A tryptophan set in a helix, with a leucine one turn along and charged side chains close by, was the landmark of this binding site. The target was a bacterial HTH arsR-type domain-containing protein, and the binder was a 115-residue nanobody, numbered sequentially along its chain. Everything here is an in silico prediction, with structures and binding outcomes alike computed rather than measured.

Target sequence: MPPACCTIDLDGAERERFTGMLKAAGNPVRFEILSFLVTHPGCITGDIVSHLPIAQATVSQHLKVLRTAGWIEGEIEGPAVCYSLSADAIAWFRLTVARIF

Starting nanobody: QVQLQESGGGLVQAGGSLRLSCAASGSISSDYLMTWYRQAPGKQREWVATMFPSGPTEYASSVEGRFTLSRDNAKNTVYLQMNSLKPEDTAVYYCNLTTETGSYWGQGTQVTVSS

Predicted complex (target, then binder):
Amino acid sequence: MPPACCTIDLDGAERERFTGMLKAAGNPVRFEILSFLVTHPGCITGDIVSHLPIAQATVSQHLKVLRTAGWIEGEIEGPAVCYSLSADAIAWFRLTVARIF
Amino acid sequence: QVQLQESGGGLVQAGGSLRLSCAASGSISSDYLMTWYRQAPGKQREWVATMFPSGPTEYASSVEGRFTLSRDNAKNTVYLQMNSLKPEDTAVYYCNLTTETGSYWGQGTQVTVSS
């Protein structure tokens, strides 16, 4: 028999996390947000909306979706608001892709 | 090539504690995930806990507050401290190490919690 291309042994909570991350990043607006944060390394203070090339009323909802899925971290209650990519979550995502595909 | 060896399983009464070890031998030159799973007879394998490359940890809701991961980098070993054990924790526990180039499994260690 020909060898399988992949080993998709992801179940339960790990499958939920992985598919949630895919769904969150699969939206064009949310992908633009991720792309912006890749090219602007580190924490950005202030409202990230002012830095985006896309003016949309729902940007704050998109940021919440990305944060809930684990793509970004934001300090909402501090004297400044920082948004940055979650390096550990992204490493988890990358390593999980390599594991199953 | 990486080889993993689990140890520390055994029989313990409910409310007791065990510490599992997952020791890696071989060369690990990149970021990795170290993940514990468990499998009870007749059930699907279940995720228990993950240690992320920079050190943060996450736990399944069923064990959060009772289980704690730690790492000894000098020994290439990750520990799972299991406290307040319940009969429902009875399973074979497996560690997995995942890198950019491979996914490696230990042989498993039996944990049995009696009432």

Each trial was made on the best design up to that point, which I call the parent sequence.

The first trial made two CDR1 replacements, D31->S and Y32->N. D31 had formed a salt bridge with target R94, while Y32 only grazed target L95. Bottom line on the pair: much poorer predicted binding. No reliable bound pose emerged. Serine cannot supply aspartate's charge, so the lost bridge was a plausible cause, though removing the aromatic ring may also have mattered.

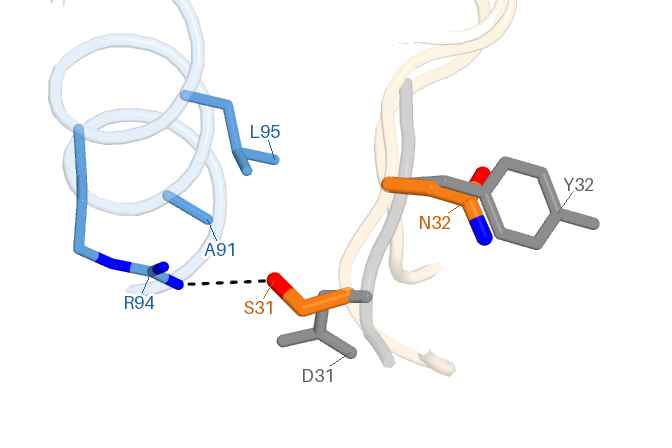
D31->S and Y32->N near target A91, R94 and L95, with old side chains gray, new ones orange and target residues blue. Only one of the repeated predictions is pictured each time, with dashes for its possible hydrogen bonds; the text counts only contacts that most of the models share.

Next came Y32->K and L33->K. Beside the marginal Y32, L33 had packed against target W92 and L95. Carrying both lysines, the binder was predicted to be severely impaired relative to the parent sequence. Its placement became uncertain, perhaps because positive charge suited neither that hydrophobic patch nor the arginines around it.

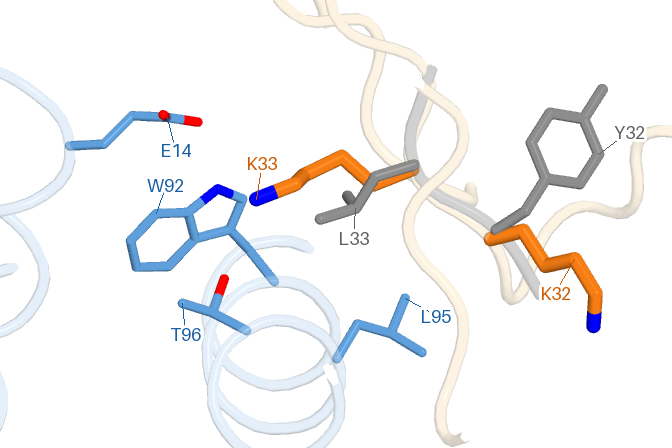
L33->K and Y32->K laid onto the parent's pose, with target E14, W92, L95 and T96.

Trial 3 examined L33->W, P56->R and E100->V. Besides the L33 contacts, this involved P56 in CDR2, which lay against target D88, and E100 in CDR3, which packed on target R94 and L95 and paired with the arginine's charge. Predicted binding was greatly diminished. There was no dependable pose to inspect. Tryptophan may have been too bulky at 33, but the other replacements could have contributed.

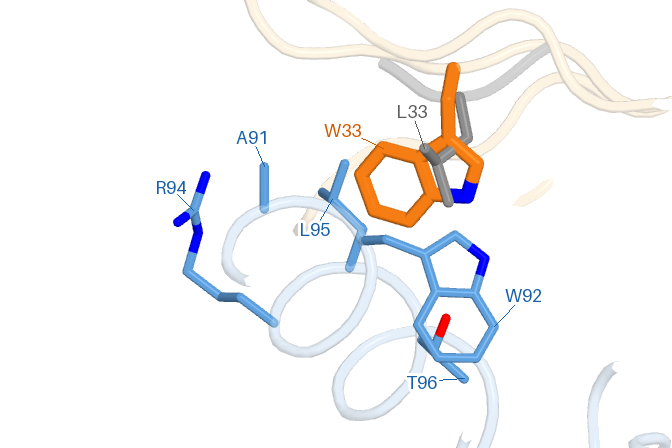
L33->W laid onto the parent's pose, with target A91, W92, R94, L95 and T96.

Trial 4 combined D31->E, at the salt bridge to target R94, with T99->Q, where the threonine had brushed target L95 and A98. With these, the binder appeared to bind more tightly in the model, and both were carried forward. E31 kept the bridge and Q99 only skimmed target L95, while the binder's E100 stopped packing on target R94 and L95. Glutamate's extra methylene may have let the same charge reach the arginine more comfortably, although neither replacement was tested alone.

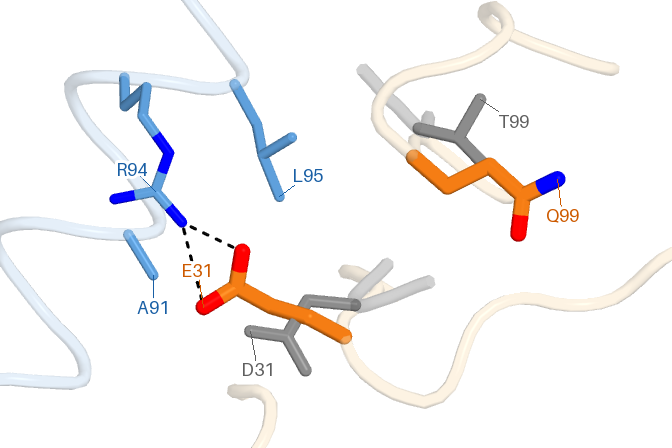
D31->E and T99->Q with target A91, R94 and L95.

P56->G and E100->L followed. P56 had rested on target D88, and E100 by now made only glancing contact with target R94 and L95. Through this pair, predicted affinity rose, giving a new parent sequence. L100 packed on target L95, whereas G56 scarcely reached target D88. Elsewhere, binder W47 lost its packing on target A13, F52 its packing on target R17, and S54 its backbone hydrogen bond to target D88. Setting leucine against leucine, in place of an underused charge, probably helped offset those losses, though glycine's flexibility could also have played a part.

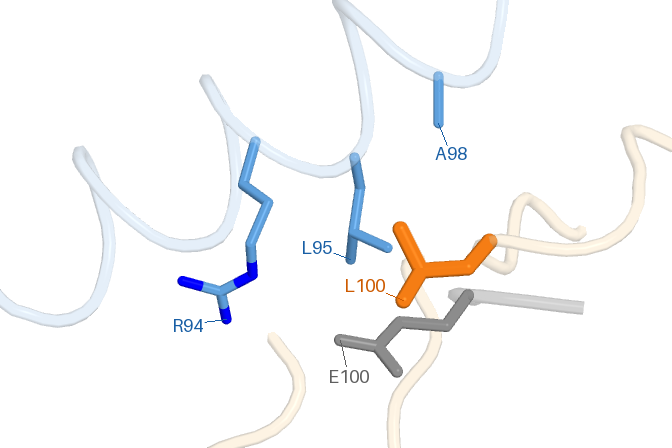
E100->L with target R94, L95 and A98.

Trial 6 tried S54->N and T98->D. S54 had still hydrogen-bonded to target D88, and T98 had packed on target L95 and R99. Bottom line on these replacements: far weaker predicted binding. The complex had no convincing pose. An aspartate near an arginine can look attractive, but burying it against a leucine would cost hydration, and asparagine may not have reproduced the serine's hydrogen bond.

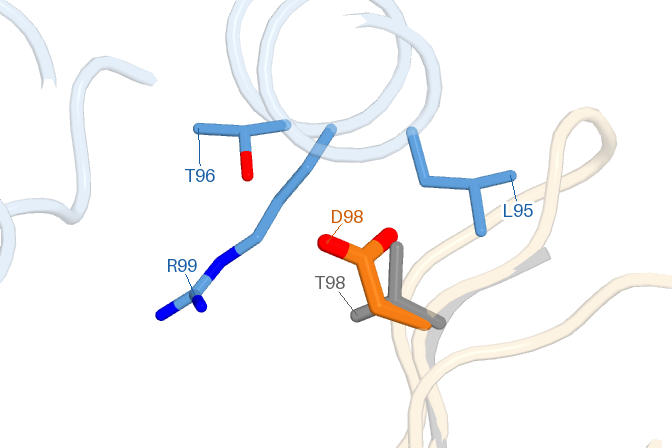
T98->D laid onto the parent's pose, with target L95, T96 and R99.

In trial 7, L33->P replaced the leucine lying on target W92 and L95, and G56->N replaced the glycine at the fringe of target D88. Carrying these, the binder was heavily impaired in predicted binding. It could not be placed with confidence. Proline has less reach than leucine and lacks a backbone NH, so it may have disturbed both the packing and the local fold.

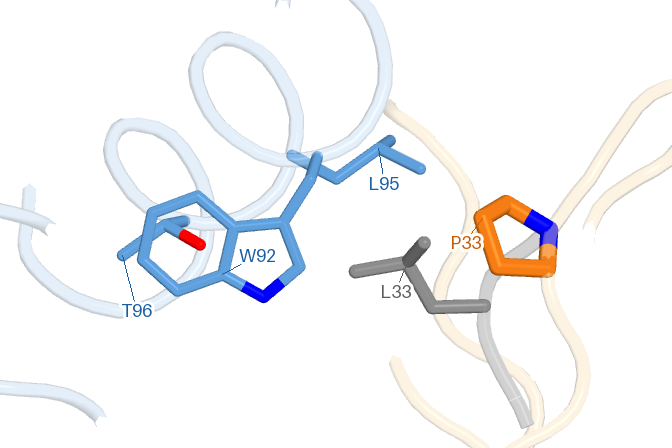
L33->P with target W92, L95 and T96.

Trial 8 examined T35->S and Q99->Y, at binder positions that had lightly touched target E14 and L95, respectively. Computed binding was sharply diminished. S35 made no consistent contact, and Y99 merely brushed target L95 and A98. Such small contact changes did not explain so large a drop.

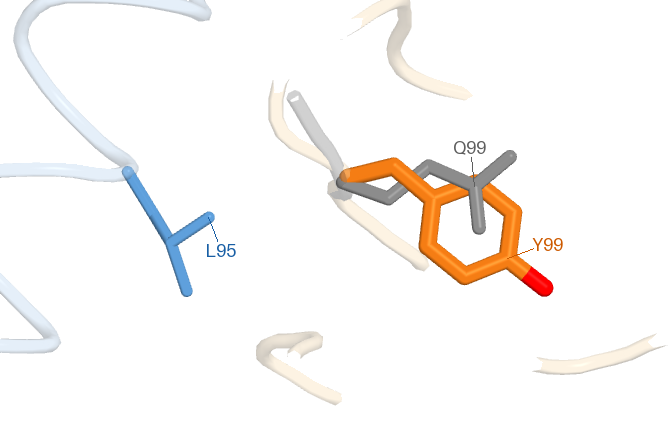
Q99->Y with target L95.

Then came P53->L, L100->E and T101->R. P53 had packed on target A91 and L100 on target L95, while T101 had no regular partner. With all three, the binder was predicted to bind less tightly. Neither L53 nor R101 engaged the target steadily, and E100 only grazed target L95 and A98. This was consistent with position 100 preferring leucine to a charge, without isolating that effect.

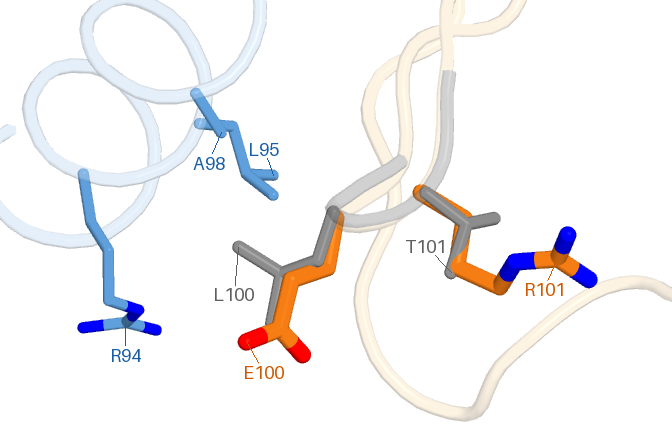
L100->E and T101->R with target R94, L95 and A98.

Trial 10 made the conservative replacements L33->I and L100->I. Both leucines had packed on target L95, and L33 on target W92 as well. Through these replacements, modelled affinity fell. I33 kept both partners, but I100 made only faint contact with target L95 and A98. Isoleucine is about as hydrophobic as leucine but branches closer to the backbone, so shape was the likely issue, most visibly at 100.

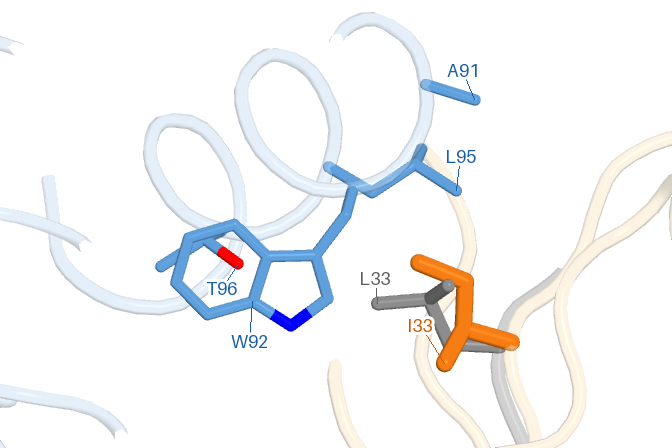
L33->I with target A91, W92, L95 and T96.

Trial 11 brought together M34->L, P53->S and E58->W. M34 had no steady target contact, P53 sat on target A91, and E58 formed a salt bridge with target R17. Bottom line on the trio: improved predicted binding, and all three entered the parent sequence. W58 packed on target R17, A89 and W92, and binder W47 regained target A13. L34 and S53 made no lasting contact. An indole can lie against both an arginine and another aromatic ring, which may have made up for the bridge, but the gain belonged to the set.

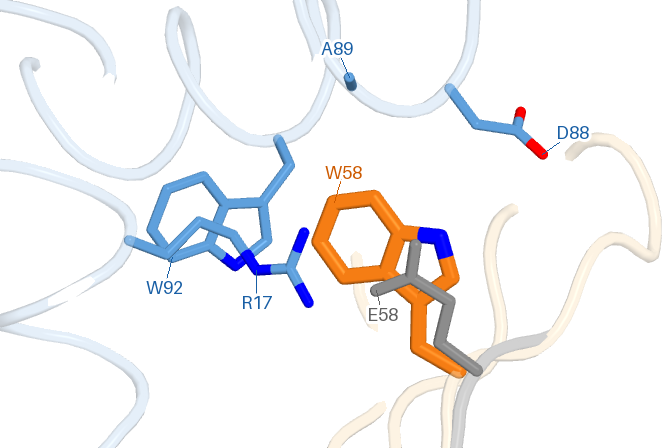
E58->W with target R17, D88, A89 and W92.

Next were L33->I, F52->W and T98->D. L33 had lain on target W92 and L95, F52 on target D88 and W92, and T98 on target L95 and R99. Carrying these, the binder was predicted to be far worse than its parent. No trustworthy pose was found. I33 had been compatible with a pose before, which cast more suspicion on the larger ring at 52 or the charge at 98.

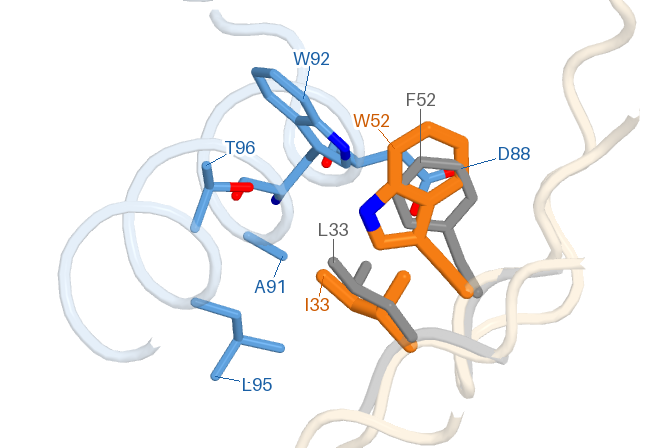
L33->I and F52->W laid onto the parent's pose, with target D88, A91, W92, L95 and T96.

Trial 13 examined L33->Y, F52->Y and L100->T, replacing hydrophobic residues that had together covered target D88, W92 and L95. Predicted binding was diminished. Both tyrosines kept the old packing, and Y33 added hydrogen bonds to target T96 and R99, as Y52 did to target R17. However, T100 hardly reached target L95, and binder W58 lost target A89. The new hydrogen bonds, which must compete with water, apparently did not repay the lost packing.

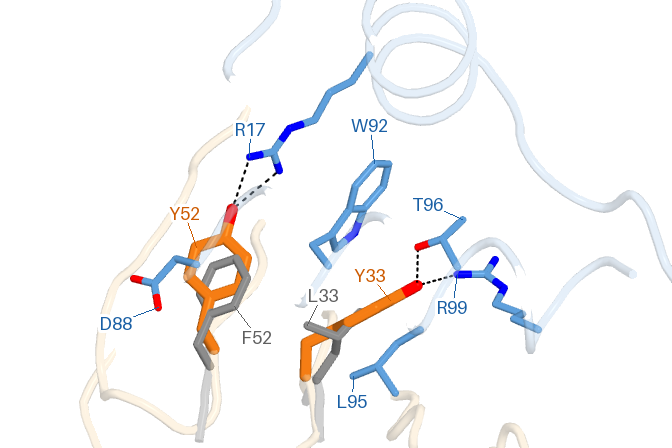
L33->Y and F52->Y with target R17, D88, W92, L95, T96 and R99.

Trial 14 combined L33->I, F52->N and Q99->N. L33 and F52 had both packed on target W92, while Q99 just brushed target L95. With these, the binder appeared to bind far less tightly in the prediction. Its pose was unresolved. A small polar amide in place of the phenyl ring probably left the target's tryptophan poorly covered.

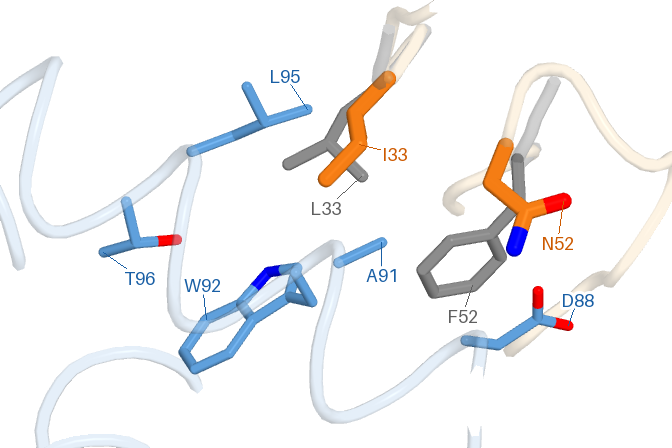
L33->I and F52->N laid onto the parent's pose, with target D88, A91, W92, L95 and T96.

W58->E, T101->R and S103->T came next. W58 had spanned target R17, A89 and W92, T101 had no steady partner, and S103 packed on target R99. Through these replacements, predicted affinity held about steady, and the parent sequence was retained. E58 restored the bridge to target R17, T103 kept the serine's contact, and R101 stayed unengaged. Binder R45 gained a hydrogen bond to the backbone of target D9, while W47 lost target A13. Position 58 thus seemed able to meet the arginine by either charge or packing, another reason not to credit tryptophan alone for trial 11.

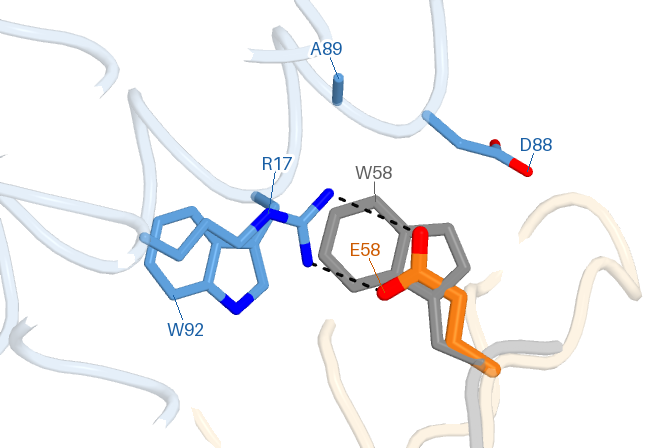
W58->E with target R17, D88, A89 and W92.

Trial 16 introduced E31->F and L100->Y. E31 had bridged to target R94, and both old residues had packed on target L95. Bottom line on this pair: much poorer computed binding. F31 packed on target A91 and L95, while Y100 packed on target L95 and A98 and hydrogen-bonded to target R94. Despite those contacts, the arginine had lost its salt bridge, and a neutral hydroxyl was probably a weak substitute.

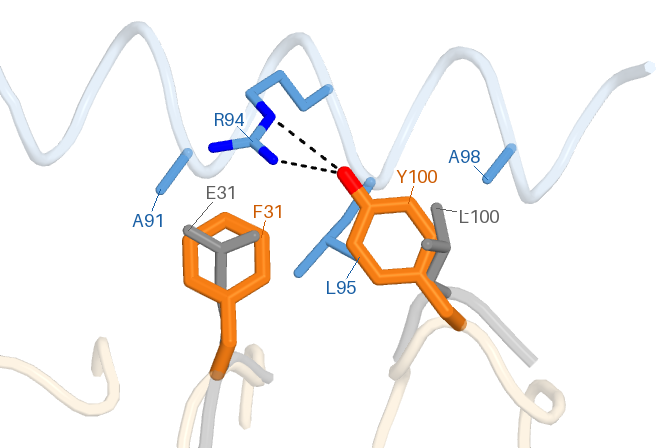
E31->F and L100->Y with target A91, R94, L95 and A98.

In trial 17, W58->F altered the ring lying on target R17, A89 and W92, and T98->Y altered the threonine against target L95 and R99. Carrying both, the binder was greatly impaired in predicted binding. No firm pose resulted. Since 58 had accommodated something as different as glutamate, crowding by tyrosine at 98 seemed the likelier cause.

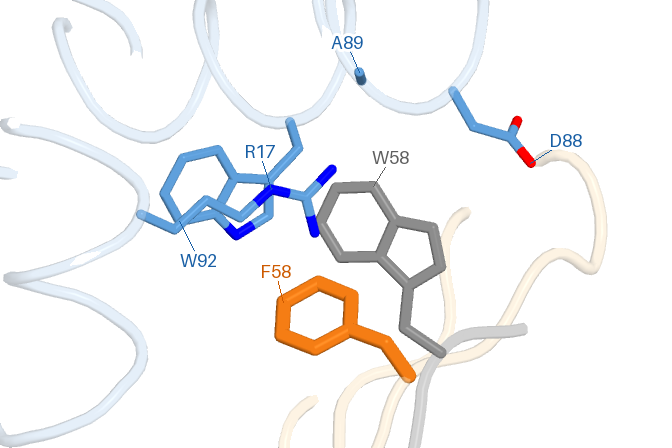
W58->F with target R17, D88, A89 and W92.

Trial 18 examined F52->Y and W58->G. Both old rings had packed on target W92, with F52 also on target D88 and W58 on target R17 and A89. Modelled binding was drastically diminished. The binder found no well-defined position. Y52 had allowed a pose earlier, so I suspected the glycine, which offered the arginine neither packing nor charge.

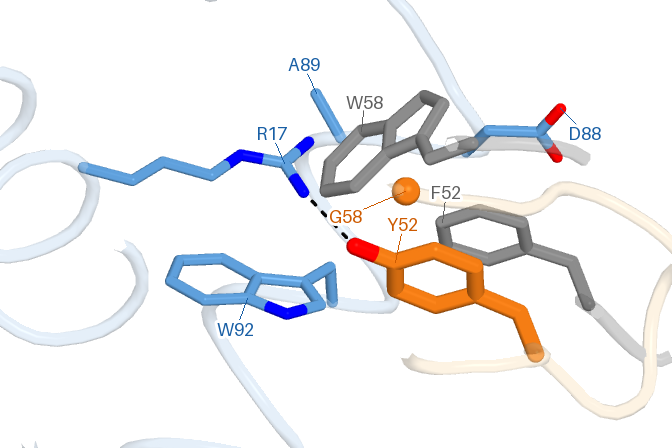
F52->Y and W58->G with target R17, D88, A89 and W92.

Trial 19 paired Y32->F with S54->D. Y32 had grazed target L95, and S54 had hydrogen-bonded to target D88. With these, the binder was expected to bind much less tightly. Neither new residue held a target contact, and binder W47 lost target A13. Replacing a hydrogen-bond donor with a carboxylate facing another carboxylate plausibly caused repulsion, though the missing tyrosine hydroxyl could not be ruled out.

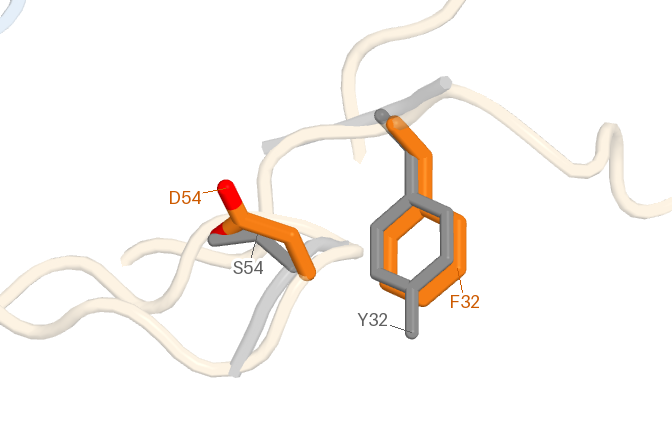
S54->D and Y32->F, with the old binder laid onto the new pose and no target residue near enough to draw.

The best design overall was the one from trial 11, carrying D31->E, M34->L, P53->S, P56->G, E58->W, T99->Q and E100->L. It was predicted to bind far better than the start, with moderate confidence in the modelled interface.

Final nanobody: QVQLQESGGGLVQAGGSLRLSCAASGSISSEYLLTWYRQAPGKQREWVATMFSSGGTWYASSVEGRFTLSRDNAKNTVYLQMNSLKPEDTAVYYCNLTQLTGSYWGQGTQVTVSS

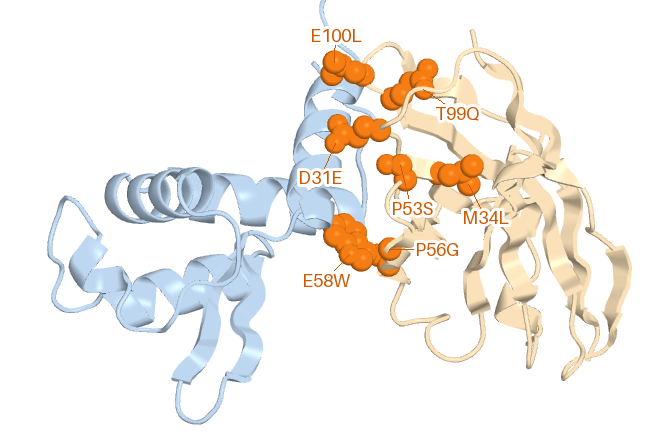
The whole final complex, with the target pale blue, the binder pale orange and side chains that differ from the start as orange spheres.

For this target, the predictions favored hydrophobic cover over its W92 and L95, with polar partners around the rim. On the binder, that meant leucine at 33 and 100, phenylalanine at 52, and a small, uncharged threonine at 98. At the rim they favored an acid at 31 for target R94, serine at 54 for target D88, and either tryptophan or glutamate at 58 for target R17. The framework contributed too, though it was never varied: Y37 hydrogen-bonded to target E14 and R99, W47 packed on target A13 and E14, and R45 formed a salt bridge with target D9. In CDR3, S103 also rested on target R99.

Because replacements always came in groups, these preferences remain inferences. The predictions argued against losing the acid at 31, putting charge or extra bulk at 33 or 98, facing target D88 with an aspartate at 54, stripping the side chain from 58, or trading snug leucine packing for additional hydrogen bonds.